The starting design is a nanobody set against a largely helical surface of a phage tail assembly protein from Rhizobium radiobacter.

Target sequence: MRVDLDHPIIVAGRTLDAINVREPGRSAFEMIAAVSEPTQADTLNFVSRLSGLSVAAIRKLHPSDLARTGEAVSHELENARRRLRARKGLSS

Starting nanobody: EVQLVESGGGLVQAGGSLRLSCVASGIISSDSLMAWYRQPPGNERDWVATIYDGETAYADSVKGRFTVSRDNAKNTLYLQMNSLEPEDTATYYCWDFQYMIWGQGTLVTVSS

Here is the predicted structure of the unmutated complex.
Amino acid sequence: MRVDLDHPIIVAGRTLDAINVREPGRSAFEMIAAVSEPTQADTLNFVSRLSGLSVAAIRKLHPSDLARTGEAVSHELENARRRLRARKGLSS
Amino acid sequence: EVQLVESGGGLVQAGGSLRLSCVASGIISSDSLMAWYRQPPGNERDWVATIYDGETAYADSVKGRFTVSRDNAKNTLYLQMNSLEPEDTATYYCWDFQYMIWGQGTLVTVSS
């Protein structure tokens, strides 16, 4: 899922105007899903893992763009959950 | 499980004011990002306002009219809406970044 930034940031000397949030693989999904009561630091790490950006870069985001990026992460986690449930249903 | 519950919506005439509340059922860090979004009838959900570690930001369409604040002791996020316009008619949603969750929404209708 692509998130176009309303407030581009500078990362490693380059302008970043979009974030690509990827759907997690099984291992990443299970690691994230195992955290039942995430801290804010946990959630920043989830975003870092699925965007490929460092936590330091993510902390530079304007609050509105951070909220939209977090929403995209939630969406991709739900896609992964549905995919895993669909495979389970087919094998039963 | 943390849940967000919005309240304070209703019918108001243009030029009027409303205050929305969003109460969290669990503990949310005082430096967590919380936001208000709104979905006008038949349209996509749009960002309205954010509070993050005491800093606030607003969409251009609401600057100077809306104020976001939080009361950490009450685990509550507020949106004060003044000088309301018919274009502000929407379902208003609370969002929390830490848990990546939405509230159920509260309907605001602004009549001309």

Residues are numbered sequentially along each chain, not by an antibody scheme, and all mutations are in the nanobody. Its CDR3 (Trp95 and Phe97 to Met100) lies across target residues Pro38 to Val47 and Leu66 to Ser74. Leu33 of CDR1 and Thr50 and Tyr52 of CDR2 gather around target Pro63, with framework aromatics alongside. Every structure and outcome here is a model's prediction, untested by experiment. Each mutant is built on, and compared with, the best design so far, called the working design.

What does Phe97Lys do in CDR3? It is predicted to impair binding severely. Phe97 rests against target Thr43, Leu44, Val47, Leu66 and Gly70, whereas the lysine mutant has no reliable pose. Burying a charge in this mostly hydrophobic patch is probably costly.

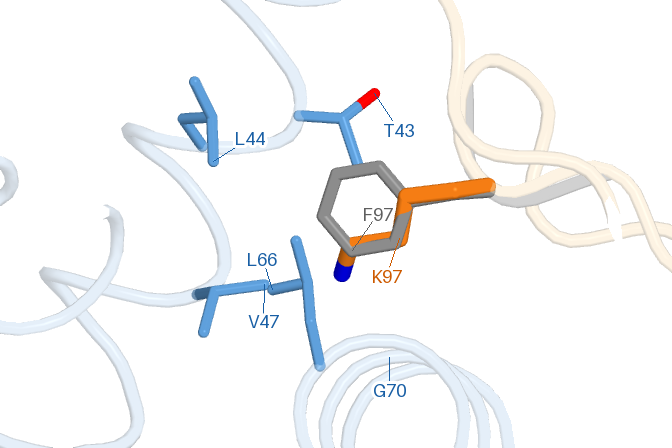
Phe97Lys laid onto the earlier pose near target Thr43, Leu44, Val47 and Leu66, with the old side chain gray, the new one orange and target residues blue. These views use one predicted model apiece and draw its polar contacts as dashes; only those that persist from model to model count as bonds in the text.

How does the neighboring Gln98Phe fare? It ranks far lower. Gln98 lies against target Thr39, hydrogen bonds to the backbone of target Pro38, and bonds through its own backbone to target Thr43. The mutant cannot be placed with confidence, perhaps because a rigid ring is too bulky here.

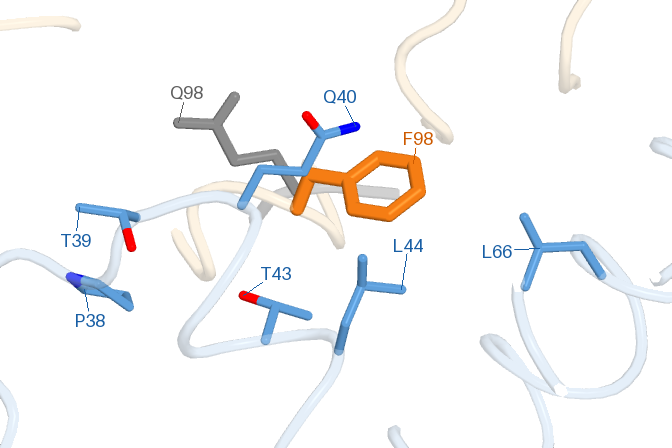
Gln98Phe with target Pro38, Thr39, Gln40 and Thr43.

What happens with Trp95Ile? Computed binding goes down sharply, and the pose becomes uncertain. The tryptophan covers target Gly70 and Glu71. Glycine leaves a flat spot on a helix, which a broad ring likely fills better than a short, branched chain.

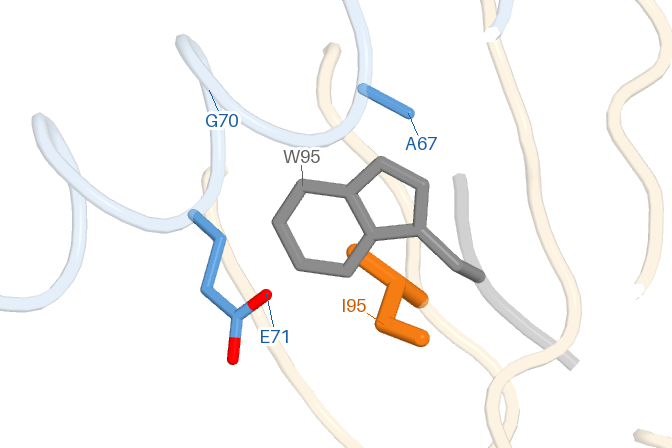
Trp95Ile with target Ala67, Gly70 and Glu71.

And Met100His, further along CDR3? This is predicted to be very damaging. Methionine fits against target Thr43, Val73 and Ser74, but no dependable arrangement emerges for histidine. A stiff, polar ring may be unable to follow the surface as the flexible chain does.

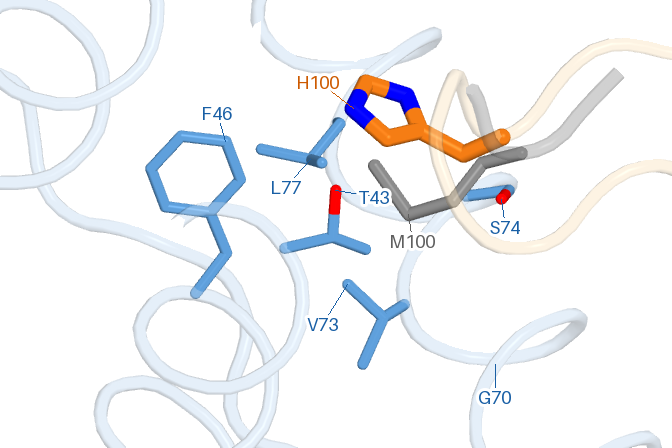
Met100His with target Thr43, Val73 and Ser74.

Where does Tyr99Ile rank? Lower than the working design. Tyrosine lies against target Pro38, which isoleucine only grazes. Aromatic rings stack well on proline, and that loss seems to outweigh new contacts from nanobody Tyr37 to target Glu71 and from Met100 to target Gly70.

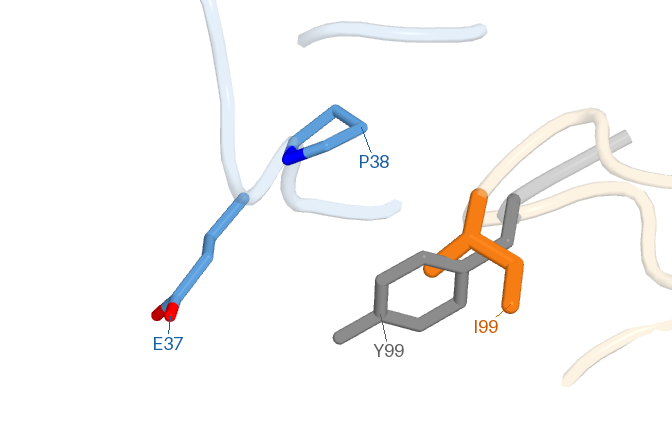
Tyr99Ile with target Glu37 and Pro38.

What is the effect of Phe97Arg? Computed binding falls steeply. The ring's contacts around target Leu44, Val47 and Leu66 give way to an unreliable pose. As with lysine, a long, charged chain appears ill suited to this nonpolar patch.

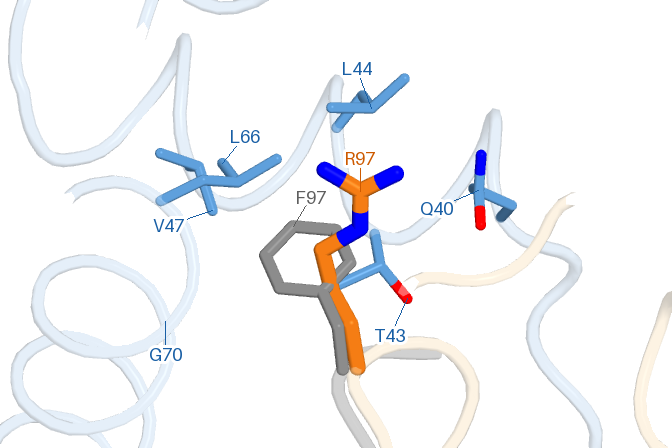
Phe97Arg laid onto the earlier pose near target Thr43, Leu44, Val47 and Leu66.

How does Gln98Ile compare? It is predicted to be tolerated, with no clear gain, so Gln98 stays. Isoleucine gives up the hydrogen bond to target Pro38 but nestles against target Pro38, Thr39 and Gln40, keeping the backbone bond to Thr43. Nanobody Tyr37 and Trp95 also reach target Glu71 and Ala67, respectively. Packing can apparently replace the side-chain bond, which suggests that phenylalanine's difficulty is size or shape.

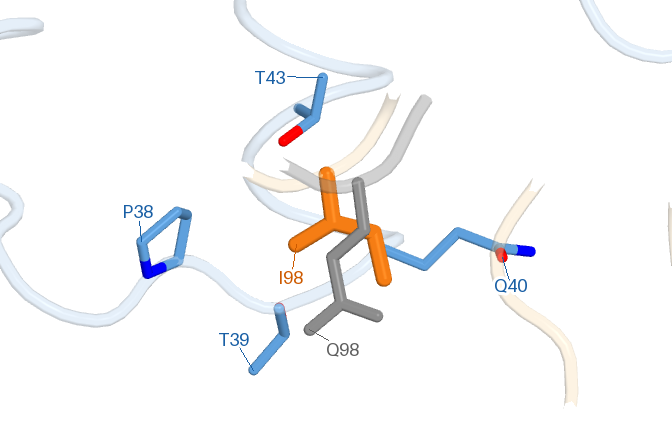
Gln98Ile with target Pro38, Thr39, Gln40 and Thr43.

What does Asp31Glu do in CDR1? Computed binding is essentially unchanged, and Asp31 stays. Either acid only brushes target Gln40, so the extra length seems to matter little. Nanobody Trp95 picks up target Ala67 without evident benefit.

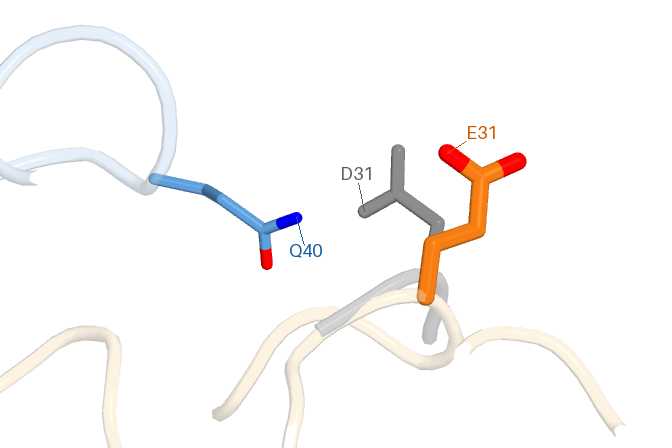
Asp31Glu with target Gln40.

How does Met100Trp turn out? It ranks far below the working design. Methionine's fit against target Thr43, Val73 and Ser74 is replaced by no trustworthy pose. Tryptophan is largely hydrophobic, so that property alone appears insufficient, and the space may not admit rings.

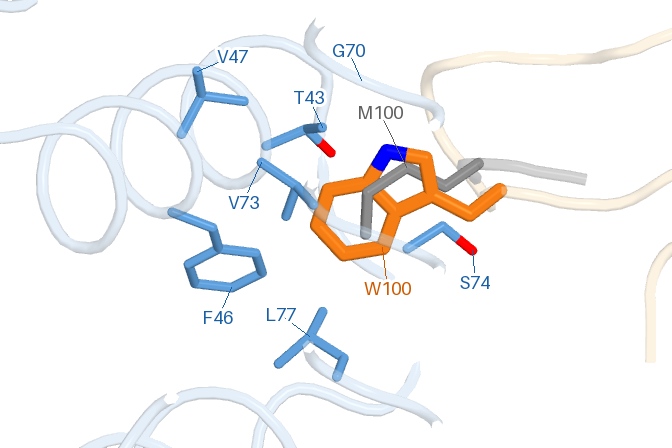
Met100Trp with target Thr43, Phe46, Val73 and Ser74.

What about Met100Thr? It is predicted to impair binding, though less than either ring. Threonine loses target Val73 and only skims target Thr43, Gly70 and Ser74, while nanobody Trp95 gains target Ala67. Together, these mutants suggest that the position needs both reach and flexibility.

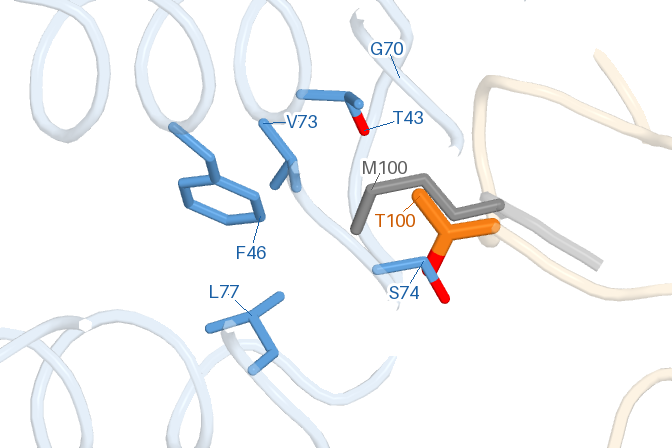
Met100Thr with target Thr43, Gly70, Val73 and Ser74.

What follows from Tyr52Trp in CDR2? It ranks about level, so Tyr52 is kept. The larger ring trades target Pro63 for Arg59 and Leu66. In CDR3, Trp95 exchanges target Glu71 for Ala67, and Phe97 loses target Gly70. The gains and losses may simply cancel.

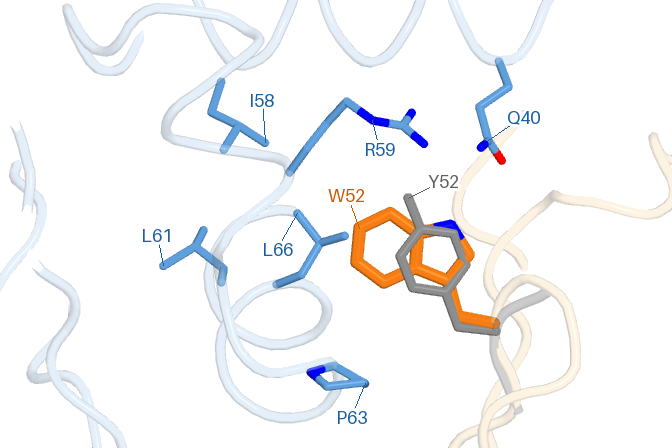
Tyr52Trp with target Arg59, Pro63 and Leu66.

How does Trp95Tyr fare? It is predicted to be severely damaging. Tryptophan's cover over target Gly70 and Glu71 gives way to an uncertain pose. Since both tyrosine and isoleucine rank so low, the full breadth of the indole ring probably matters.

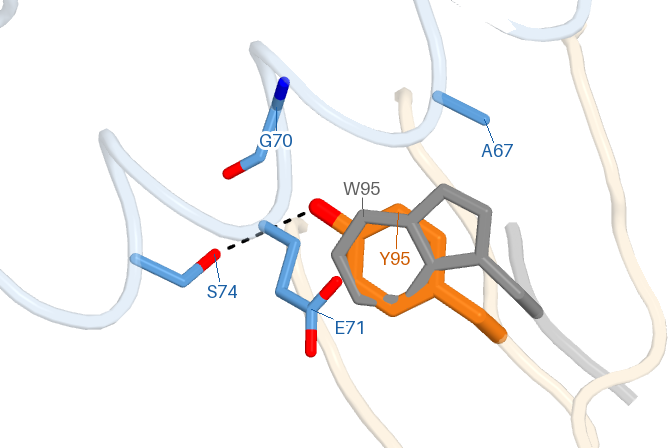
Trp95Tyr with target Ala67, Gly70, Glu71 and Ser74.

What does Thr50Leu do in CDR2? It is predicted to improve binding and joins the working design. Threonine touches target Pro63, while leucine meets both Pro63 and Ser64, and nanobody Trp95 gains target Ala67. A wholly nonpolar side chain plausibly suits the proline ring better than one bearing a hydroxyl.

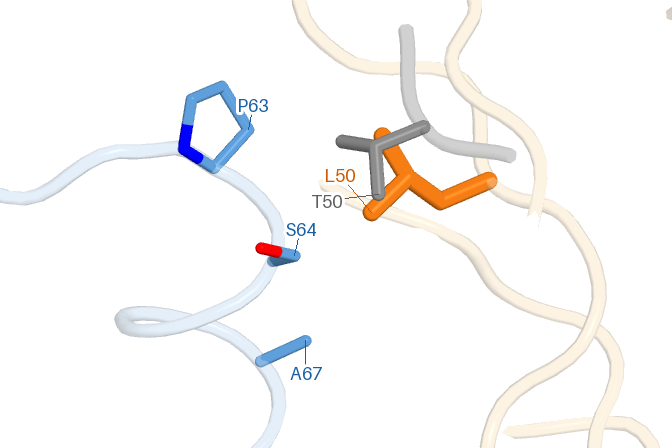
Thr50Leu with target Pro63, Ser64 and Ala67.

Where does Ser32Asp, in CDR1, rank? It ranks higher and is carried forward alongside Leu50. Serine makes a backbone hydrogen bond to target Gln40, whereas aspartate makes only glancing contact with it. These contacts do not explain the gain.

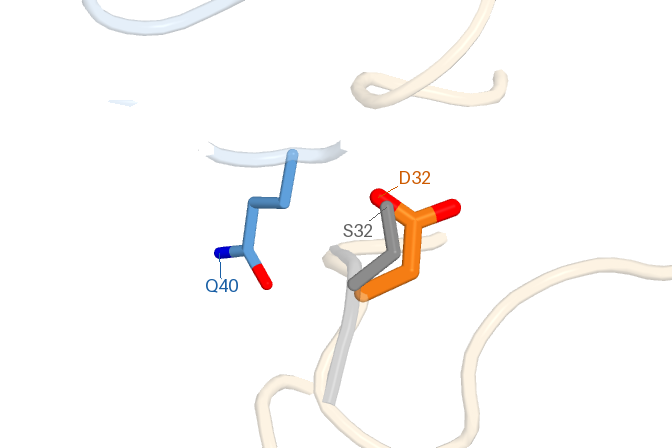
Ser32Asp with target Gln40.

What happens with Phe97Asn? Computed binding drops a long way. Asparagine loses target Leu44 and Val47 and hardly reaches the ring's other partners, Gln40, Thr43, Leu66 and Gly70. Nanobody Asp31, Tyr37 and Asp46 lose their respective links to target Gln40, Glu71 and Arg68, although Trp95 gains target Ser74 and Met100 gains target Phe46. Even without a charge, a polar residue seems a poor substitute for the hydrophobic ring.

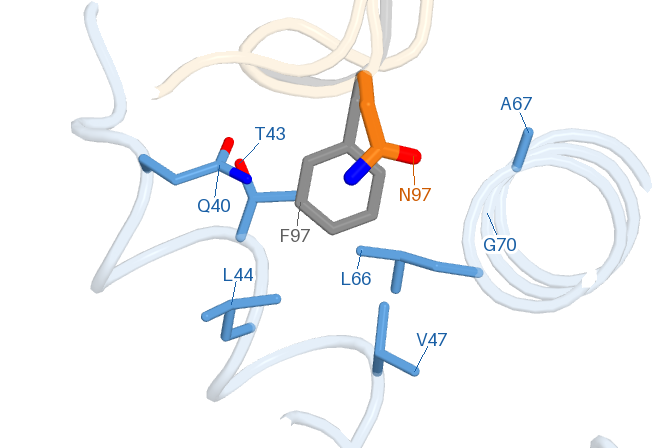
Phe97Asn with target Thr43, Leu44, Val47 and Leu66.

How does Leu50Val compare? It is predicted to be advantageous, and valine enters the working design. It keeps target Pro63 but lets go of Ser64, and the salt bridge from nanobody Asp46 to target Arg68 disappears, so added contact cannot explain the result. Valine resembles the original threonine with a methyl in place of the hydroxyl, suggesting that compact and nonpolar is the best fit here.

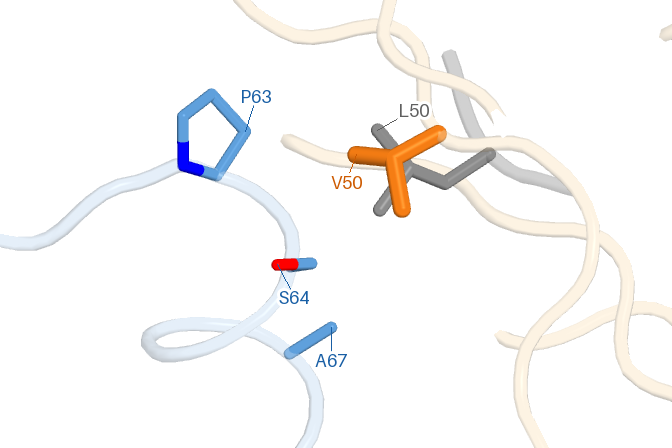
Leu50Val with target Pro63, Ser64 and Ala67.

What is the effect of Leu33Tyr in CDR1? It ranks far lower. Leucine sits against target Pro63, Leu66 and Ala67, and tyrosine loses Ala67. Nanobody Tyr52 also parts from target Leu66, and Trp95 from target Glu71. The larger ring may push the surrounding interface out of place.

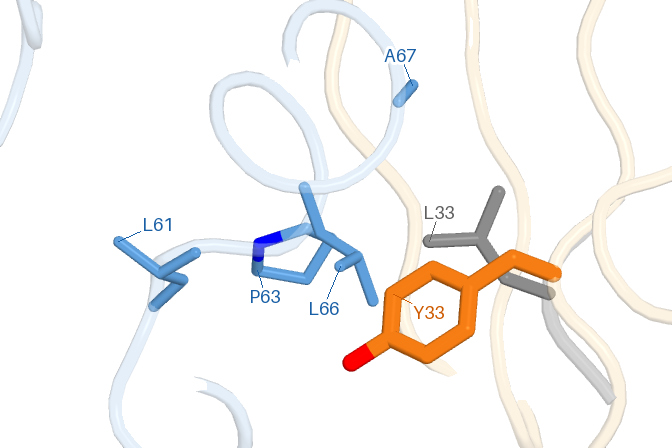
Leu33Tyr with target Pro63, Leu66 and Ala67.

The best design overall is Ser32Asp + Thr50Val, the valine reached by way of leucine. It ranks far higher than the start, and its interface is predicted with confidence.

Final nanobody: EVQLVESGGGLVQAGGSLRLSCVASGIISSDDLMAWYRQPPGNERDWVAVIYDGETAYADSVKGRFTVSRDNAKNTLYLQMNSLEPEDTATYYCWDFQYMIWGQGTLVTVSS

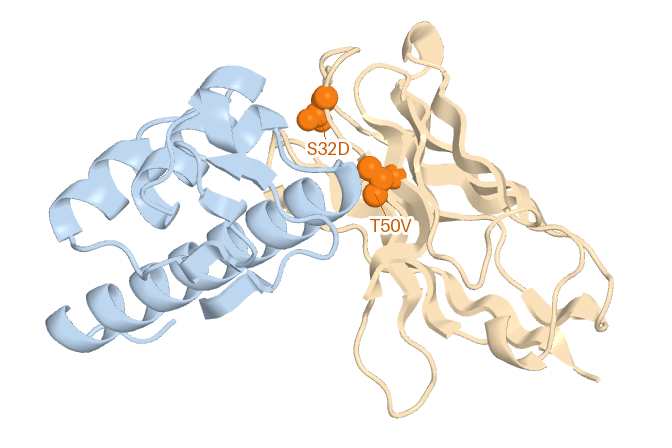
The whole final complex, with the target pale blue, the nanobody pale orange and the side chains that differ from the start as orange spheres.

For this target, the predictions favor an interface carried by nonpolar side chains in CDR3: Phe97 in the patch around target Leu44, Val47 and Leu66, the broad Trp95 over target Gly70 and Glu71, flexible Met100 reaching target Val73, and aromatic Tyr99 on target Pro38. Around target Pro63, they favor leucine at nanobody position 33 and compact valine at 50. Aspartate is preferred at 32, for unclear reasons. There is latitude for glutamine or isoleucine at 98, tyrosine or tryptophan at 52, and either acid at 31. They weigh against charged or polar residues at 97, smaller side chains at 95 and 99, rings or a short chain at 100, and bulky aromatics at 33 and 98.